Biochemist: This site on a bacterial enoyl-CoA hydratase mixes greasy and aromatic side chains with charges of both signs. How does a helical minibinder of 94 residues cover such a surface while accommodating its polar groups?

The target is: MTTSTDDLVRTEHRGEVAWLTINRPKKLNALSVELMQELAQALTAAEADPAIKVVVLQGGEKAFSVGYDIAQEVEMGVSTAEQWHAGLTNNIGLSMQVWRLKKPVIAAVSGWCLAGGCELAMACDLIIAADDAQFGEPEIRFGSGPVTLLMPFLLGQKATNELLYTGDIIDAERAATLGMVNRVVAKTDLEATVDVLARKIALTPLSILRYTKRAITRAYDAMGLTSAVESNLDIAAVLNSAETPERAEFTELVASKGLGAALAWRDERYGAVEQ

The starting binder is: GDDDDDDDLDFIYRYLELMYLMKFLFSTGRPENFPEAVSALFGDDDDELSDEDIEDLKSLIRDFARAAGNFTPEELEALLKAVSGSDDDDDDDS

Predicted structure:
């Protein structure tokens, strides 16, 4: 229960509610292996604690999370499909731990909620967003793709396809319109709104919360959600390890004309379409 | 508008671009004009970025320099200057 300001995940109990805070603000809450391990441990502890009925998961004011720690991927030398498969297994495992947690989880989201961070928020039972929150999976613009693929089940095909084919980042009101987010509030009201909601949920007996969540998640299992998420592991490993003509052309431009020319070439492609 | 949505998206796309550029360059090697190319990504006029935004970009550069293990102090300083713009008179960054 006791945590320090230097911990990667801070835990605070407020009555029957456990508040878990992702705490790498100087890295925009990028999800390193160590952070994900601390978060998994905090979730396990909150699940096991009979005094806790509800979990709140939050980030910082600038970001909930921008996704997985790419510098760490480089440091670990991840490049082959098999290496990607091993790493992505852990990533999916954390998001699915949240999805399956035997207690309701509320994501309180301010600022950037992107990529694996957006998928982690979508794995929560509820999302309450500050009016500055921004959501998306922009990594597809950079040769990556979705990992914990919940979006088709939560948003439907058309919204999913647009977000995942374009890599667009959308604001909180658009996310609420699409059904990703339950409510948008002023940033200064976010913590108070989530506190009230969490305490309201905690009025329900724990066994009722537990079995109600299981009924809901089991309905999604019957729709194939768990199988689809697990099978996407192989697809994501292929996606993240694949060489594309666009990557090859960018590499050739860097080698022949320098990095600035390659960046201008890529930026011009996006600029030309949006004009 | 001209005072919030565009500025936020400018920061995050610059952050993502730098992140994936650094990842790419560790796998393919660095060109001779690497610091200048990184500077071109941010331009000379980045006074619309807050001090906090600039520190986030610097933190990202330091992460990749550590991850690669092959940046000289001079290369790191040049990269940090590239994301800071022209106010790099402060010797704390070296």
């Amino acid at each position: 229960m006791t945590t320090s300001t230097d911990d990667l995940v801070r835990t605070e109990h407020r009555g029957e509610v456990a508040w878990l805070t992702i705490n790498r603000p100087k890295k925009l809450n990028a999800l390193s292996v160590e952070l994900m391990q601390e978060l998994a441990q905090a979730l396990t502890a909150a699940e096991a604690d009979p005094a806790i009925k509800v979990v709140v998961l939050q980030g910082g004011e600038k970001a909930f999370s921008v996704g997985y720690d790419i510098a760490q991927e480089v440091e670990m030398g991840v490049s082959t499909a098999e290496q990607w498969h091993a790493g992505l297994t852990n990533n999916i495992g954390l998001s699915m731990q949240v999805w399956r947690l035997k207690k309701p989880v509320i994501a309180a989201v301010s600022g950037w909620c992107l990529a694996g961070g957006c998928e982690l928020a979508m794995a929560c039972d509820l999302i309450i967003a500050a009016d500055d929150a921004q959501f998306g999976e922009p990594e597809i613009r950079f040769g990556s793709g979705p990992v914990t693929l919940l979006m088709p089940f939560l948003l439907g095909q058309k919204a999913t396809n647009e977000l995942l084919y374009t890599g667009d980042i959308i604001d909180a009101e658009r996310a609420a319109t699409l059904g990703m987010v339950n409510r948008v509030v002023a940033k200064t009201d976010l913590e108070a709104t989530v506190d009230v909601l969490a305490r309201k949920i905690a009025l329900t007996p724990l066994s009722i919360l537990r079995y109600t969540k299981r009924a809901i998640t089991r309905a999604y299992d019957a729709m194939g959600l768990t199988s689809a998420v697990e099978s996407n592991l192989d697809i994501a490993a292929v996606l993240n390890s694949a060489e594309t003509p666009e990557r090859a052309e960018f590499t050739e431009l860097v080698a022949s004309k320098g990095l600035g020319a390659a960046l201008a070439w890529r930026d011009e492609r996006y600029g030309a379409v949006e004009q | 508008g001209d005072d919030d949505d565009d500025d936020d998206l400018d920061f995050i796309y610059r952050y993502l671009e730098l992140m994936y550029l650094m990842k790419f360059l560790f796998s393919t090697g660095r060109p001779e004009n690497f610091p200048e190319a990184v500077s071109a990504l941010f331009g000379d006029d980045d006074d619309e970025l807050s001090d906090e935004d600039i520190e986030d970009l610097k933190s990202l550069i330091r992460d990749f320099a550590r991850a690669a293990g092959n940046f000289t102090p001079e290369e790191l300083e040049a990269l940090l200057k590239a994301v800071s713009g022209s106010d790099d008179d402060d010797d704390d960054d070296s």

Structural biologist: We can compare each trial with the parent, the best design so far. All the structures and binding changes here are computed predictions, not measurements.

Biochemist: With Phe11→Lys, does the binder still hold onto the target as well as before?

Structural biologist: No, it is predicted to hold far less well. Phe11, on the binder's first helix, lies against target Leu28, Lys62 and Trp112, while the variant cannot be placed reliably. Lysine probably suits neither the greasy neighbours nor the nearby positive charge.

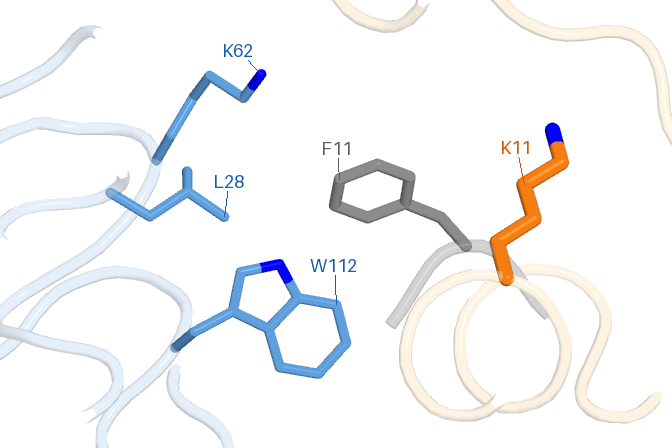
Phe11→Lys beside target Leu28, Lys62 and Trp112, with the old side chain gray, the new one orange and target residues blue. Dashes in these pictures mark polar contacts in a single prediction; some don't hold up in repeat predictions, and the text doesn't count them.

Biochemist: Describe how Glu17→Arg/Leu41→Tyr/Asp63→Asn/Phe64→Tyr binds compared with the parent.

Structural biologist: Much more weakly in the prediction, with no dependable arrangement. Binder Glu17 and Asp63 had formed salt bridges with target Arg266 and Lys27, while Leu41 and Phe64 covered hydrophobic patches. Facing Arg266 with another arginine looks costly, but the four mutations cannot be separated.

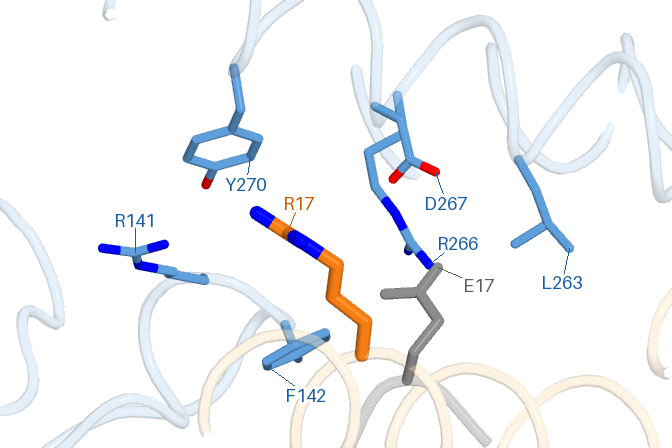
Glu17→Arg, with the variant laid onto the earlier design's pose, near target Phe142, Arg266 and Asp267.

Biochemist: Characterise the effect of Asp56→Ile on binding.

Structural biologist: Strongly favourable in the model, and this becomes the parent. On the binder's third helix, aspartate touched target Leu28 and paired with Lys62. Isoleucine gives up that salt bridge but nestles against Lys26, Leu28 and Lys62. Lysines have long hydrocarbon stems, so this spot may be greasier than its charges suggest.

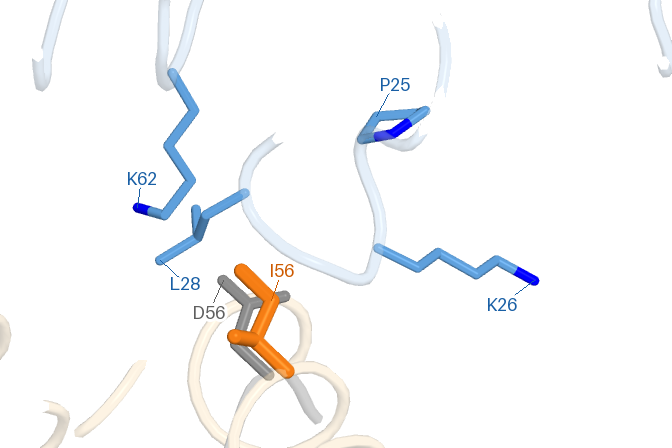
Asp56→Ile among target Pro25, Lys26, Leu28 and Lys62.

Biochemist: Does Ile12→Trp hold on as well as the parent?

Structural biologist: No, predicted binding falls sharply. The binder's Ile12 fits against target Trp112 and Leu114, and with tryptophan no convincing complex emerges. The double ring is probably too bulky there.

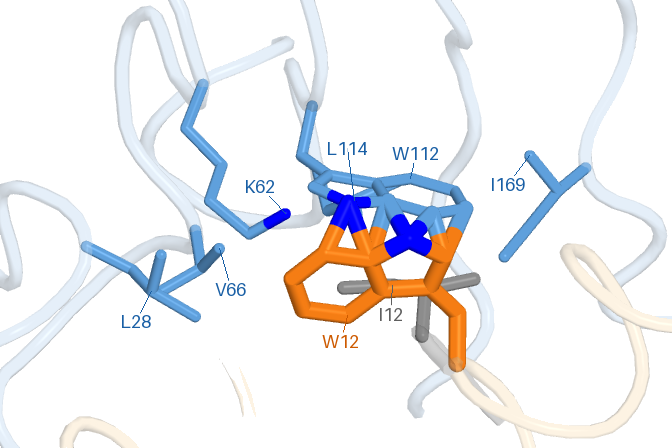
Ile12→Trp near target Trp112 and Leu114.

Biochemist: How does Phe11→Glu/Ile56→Lys/Ser59→Tyr/Asp63→Tyr compare?

Structural biologist: It is expected to bind far more weakly, and its position is uncertain. Charges replace two hydrophobic contacts with target Leu28, while tyrosines replace the residues that hydrogen-bond and ion-pair with target Lys27. Any of these could contribute.

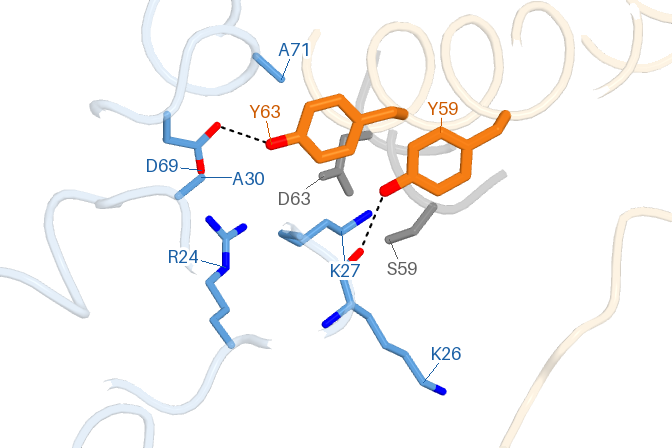
Asp63→Tyr and Ser59→Tyr near target Lys26, Lys27 and Asp69.

Biochemist: What is the effect of Met19→Tyr/Asp53→Ser?

Structural biologist: Very unfavourable, by prediction. Binder Tyr19 keeps methionine's contact with target Ile70 and adds hydrogen bonds to the backbone of Tyr68 and Ile70. However, Ser53 loses the salt bridge to target Lys62, and binder Lys23 loses its own to Glu73. The new bonds may not repay those losses, though neither mutation is isolated.

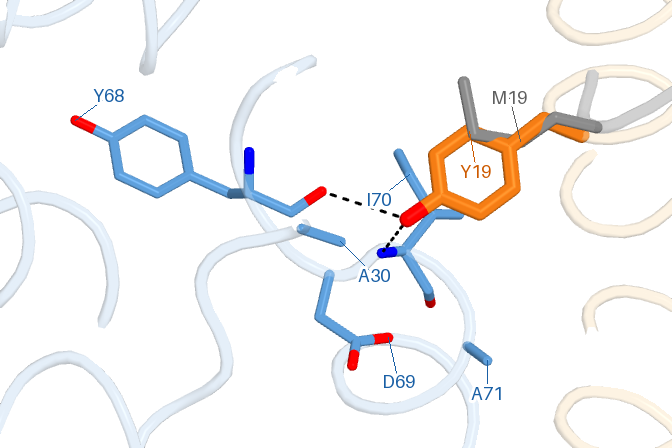
Met19→Tyr beside target Tyr68, Asp69 and Ile70.

Biochemist: Does Ala40→Tyr/Ile56→Asn keep the parent's grip?

Structural biologist: Yes, it is predicted to hold even better, and both mutations carry forward. Ala40, on the binder's second helix, made no lasting contact. Tyrosine reaches target Leu263 and Asp267, hydrogen-bonding to the former's backbone and to the latter. Binder Asn56 still touches Leu28 and hydrogen-bonds to Lys62 and the backbone of Pro25 and Lys26. Binder Tyr13 also gains hydrogen bonds, so the credit is hard to assign.

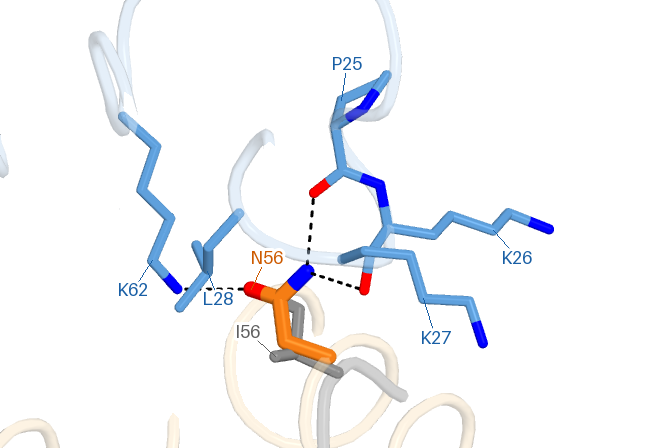
Ile56→Asn among target Pro25, Lys26, Leu28 and Lys62.

Biochemist: Describe the binding of Phe24→Ile/Glu36→Trp/Tyr40→Phe/Arg66→Tyr.

Structural biologist: Far weaker than the parent's in the model, with no trustworthy placement. The binder loses the ring lying against target Arg247, Phe250 and Thr251, the glutamate bonded to Gly260's backbone, the Tyr40 hydroxyl and the salt bridge to Glu75. Which loss matters most is unresolved.

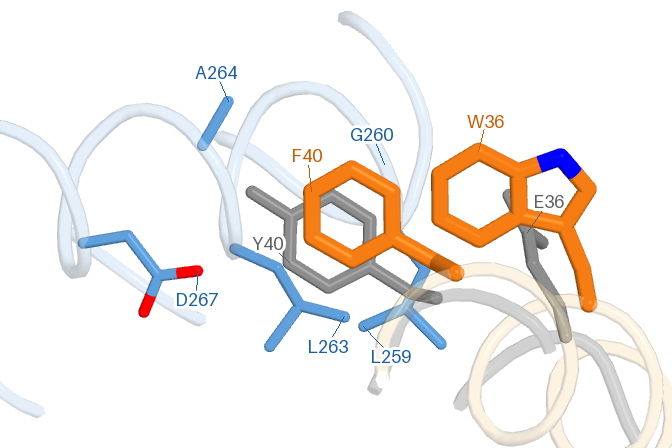
Tyr40→Phe and Glu36→Trp near target Leu259, Gly260, Leu263 and Asp267.

Biochemist: Characterise the effect of Ser59→Trp.

Structural biologist: Neutral: predicted binding is about the same, so the parent stays. Tryptophan keeps serine's contact with target Lys26 and Lys27 but drops the hydrogen bonds to Lys27, while binder Lys23 regains its salt bridge to Glu73. There seems to be room for bulk here, but little reward.

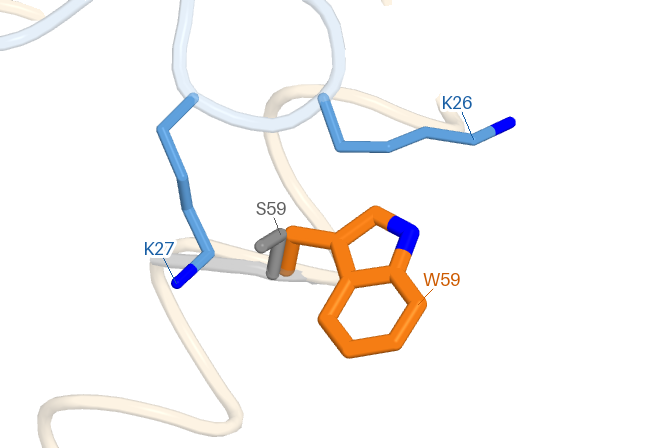
Ser59→Trp beside target Lys26 and Lys27.

Biochemist: Does Glu17→Phe hold on as well as before?

Structural biologist: No, the prediction is far worse. The ring touches target Phe142, Leu263 and Arg266, but the glutamate's salt bridge to Arg266 is gone. That arginine apparently needs a charged partner more than extra hydrophobic cover.

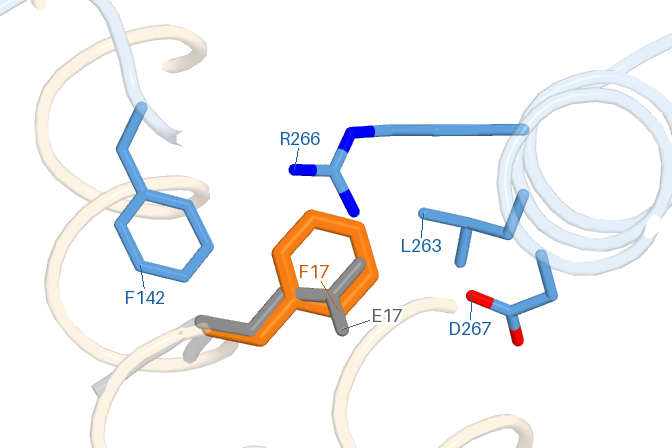
Glu17→Phe among target Phe142, Leu263, Arg266 and Asp267.

Biochemist: How does Ile12→Trp/Leu25→Met/Glu52→Tyr/Arg66→Asn bind relative to the parent?

Structural biologist: Much more weakly, as modelled, without a settled position. The mutations alter contacts with target Trp112, Leu114, Leu259 and Lys62, and remove the salt bridge to Glu75. Ile12→Trp was very damaging alone, so it may suffice to explain this.

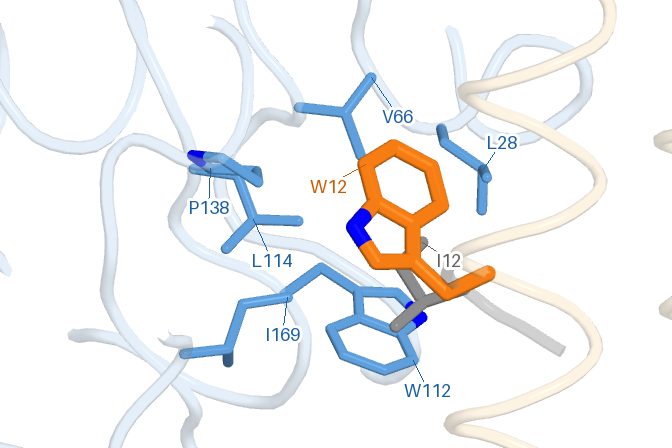
Ile12→Trp near target Trp112, Leu114 and Pro138.

Biochemist: What does Leu9→Tyr/Tyr13→Met/Glu17→Asp/Asn56→Ile do to binding?

Structural biologist: The predicted effect is favourable, giving a new parent. Binder Tyr9 leaves target Trp112, stays against Ile169 and hydrogen-bonds to Arg141, as Tyr13 did before. Met13 trades tyrosine's hydrogen bonds for a place against Pro138, Arg141 and Phe142. The shorter Asp17 keeps the Arg266 salt bridge without crowding the like-charged Asp267, and Ile56 restores nonpolar contact with the lysines. Each is plausible, but the gain belongs to the set.

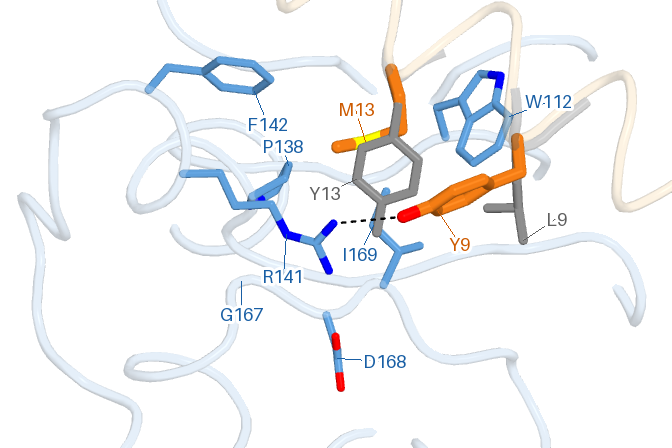
Tyr13→Met and Leu9→Tyr near target Pro138, Arg141, Phe142 and Ile169.

Biochemist: Does Asp8→Asn/Phe64→Met still hold as well?

Structural biologist: Yes, about as well in the prediction, and the parent is retained. Binder residue 8 touches target Trp112 either way. Phe64 has no steady contact in this parent, and methionine reaches target Ala71 as binder Asp63 loses touch with it. Little seems to change overall.

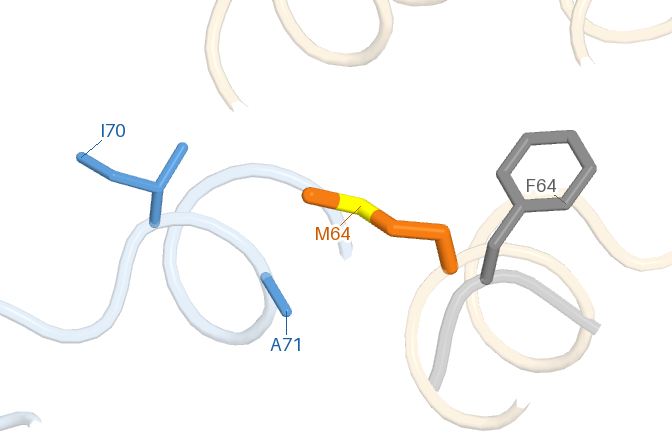
Phe64→Met near target Ile70 and Ala71.

Biochemist: Describe how Asp17→Glu/Phe24→Gln/Asp53→Glu/Arg66→Lys compares with the parent.

Structural biologist: It is predicted to bind more weakly. Binder Glu17 again comes close to target Asp267. Gln24 keeps only Phe250 of the ring's partners, and Glu53 merely grazes Lys62, although Lys66 preserves the salt bridge to Glu75. Even swaps that conserve charge can change the fit, and several losses may add up.

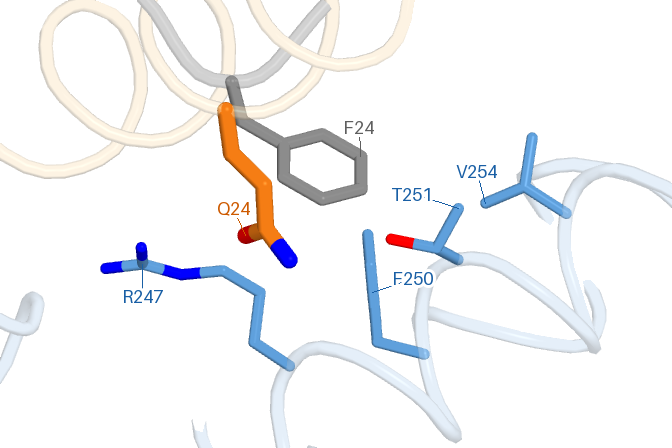
Phe24→Gln near target Arg247, Phe250 and Thr251.

Biochemist: Characterise the effect of Ala37→Trp/Tyr40→Lys.

Structural biologist: Strongly unfavourable in the model. Binder Trp37 covers target Leu259 and Gly260, where alanine only brushed Leu259. But Lys40 loses all of tyrosine's contacts with Leu263, Ala264 and Asp267, and forms no salt bridge. Losing that anchor is a likely cause, though the added bulk could also disturb the fit.

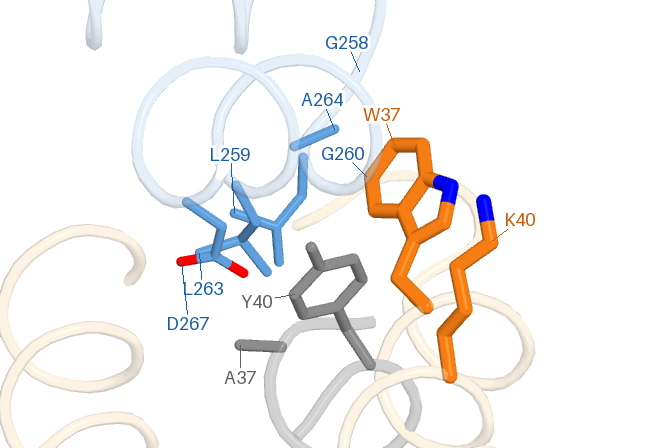
Tyr40→Lys and Ala37→Trp near target Leu259, Gly260, Leu263 and Asp267.

Biochemist: Which design comes out best overall?

Structural biologist: The one carrying Leu9→Tyr/Tyr13→Met/Glu17→Asp/Ala40→Tyr/Asp56→Ile. It is predicted to bind far better than the start, with a confidently modelled interface.

Its sequence is: GDDDDDDDYDFIMRYLDLMYLMKFLFSTGRPENFPEAVSYLFGDDDDELSDEDIEILKSLIRDFARAAGNFTPEELEALLKAVSGSDDDDDDDS

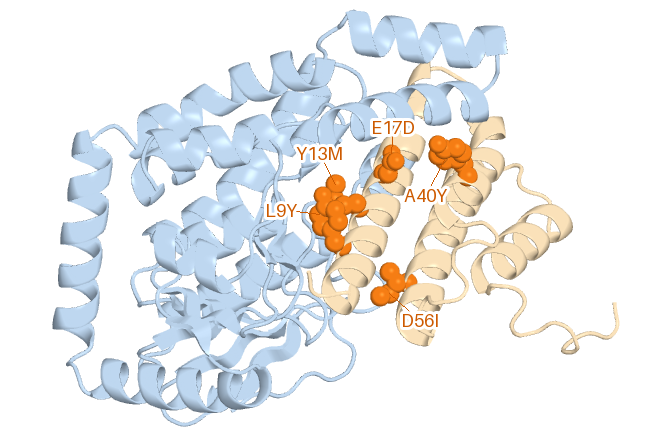
The final complex, with the target pale blue, the binder pale orange and side chains that differ from the start as orange spheres.

Biochemist: So what does this target want from a binder?

Structural biologist: The predictions favour a largely hydrophobic first helix, with isoleucine at binder position 12 against target Trp112 and Leu114, and an acid at 17 for Arg266. On the third helix, they favour an uncharged residue at 56 beside target Leu28, with isoleucine the clearest gain.

Combined mutations give less direct support for Tyr9 and Met13 around target Arg141, aspartate over glutamate at 17, Phe24 against Phe250, Tyr40 reaching Leu263 and Asp267, and Asp53 paired with Lys62. Binder positions 8, 59 and 64 tolerate some change.

The predictions argue against lysine in place of Phe11, tryptophan at 12, and trading the charge at 17 for a ring. Extra contacts count for little when they cost a well-placed partner.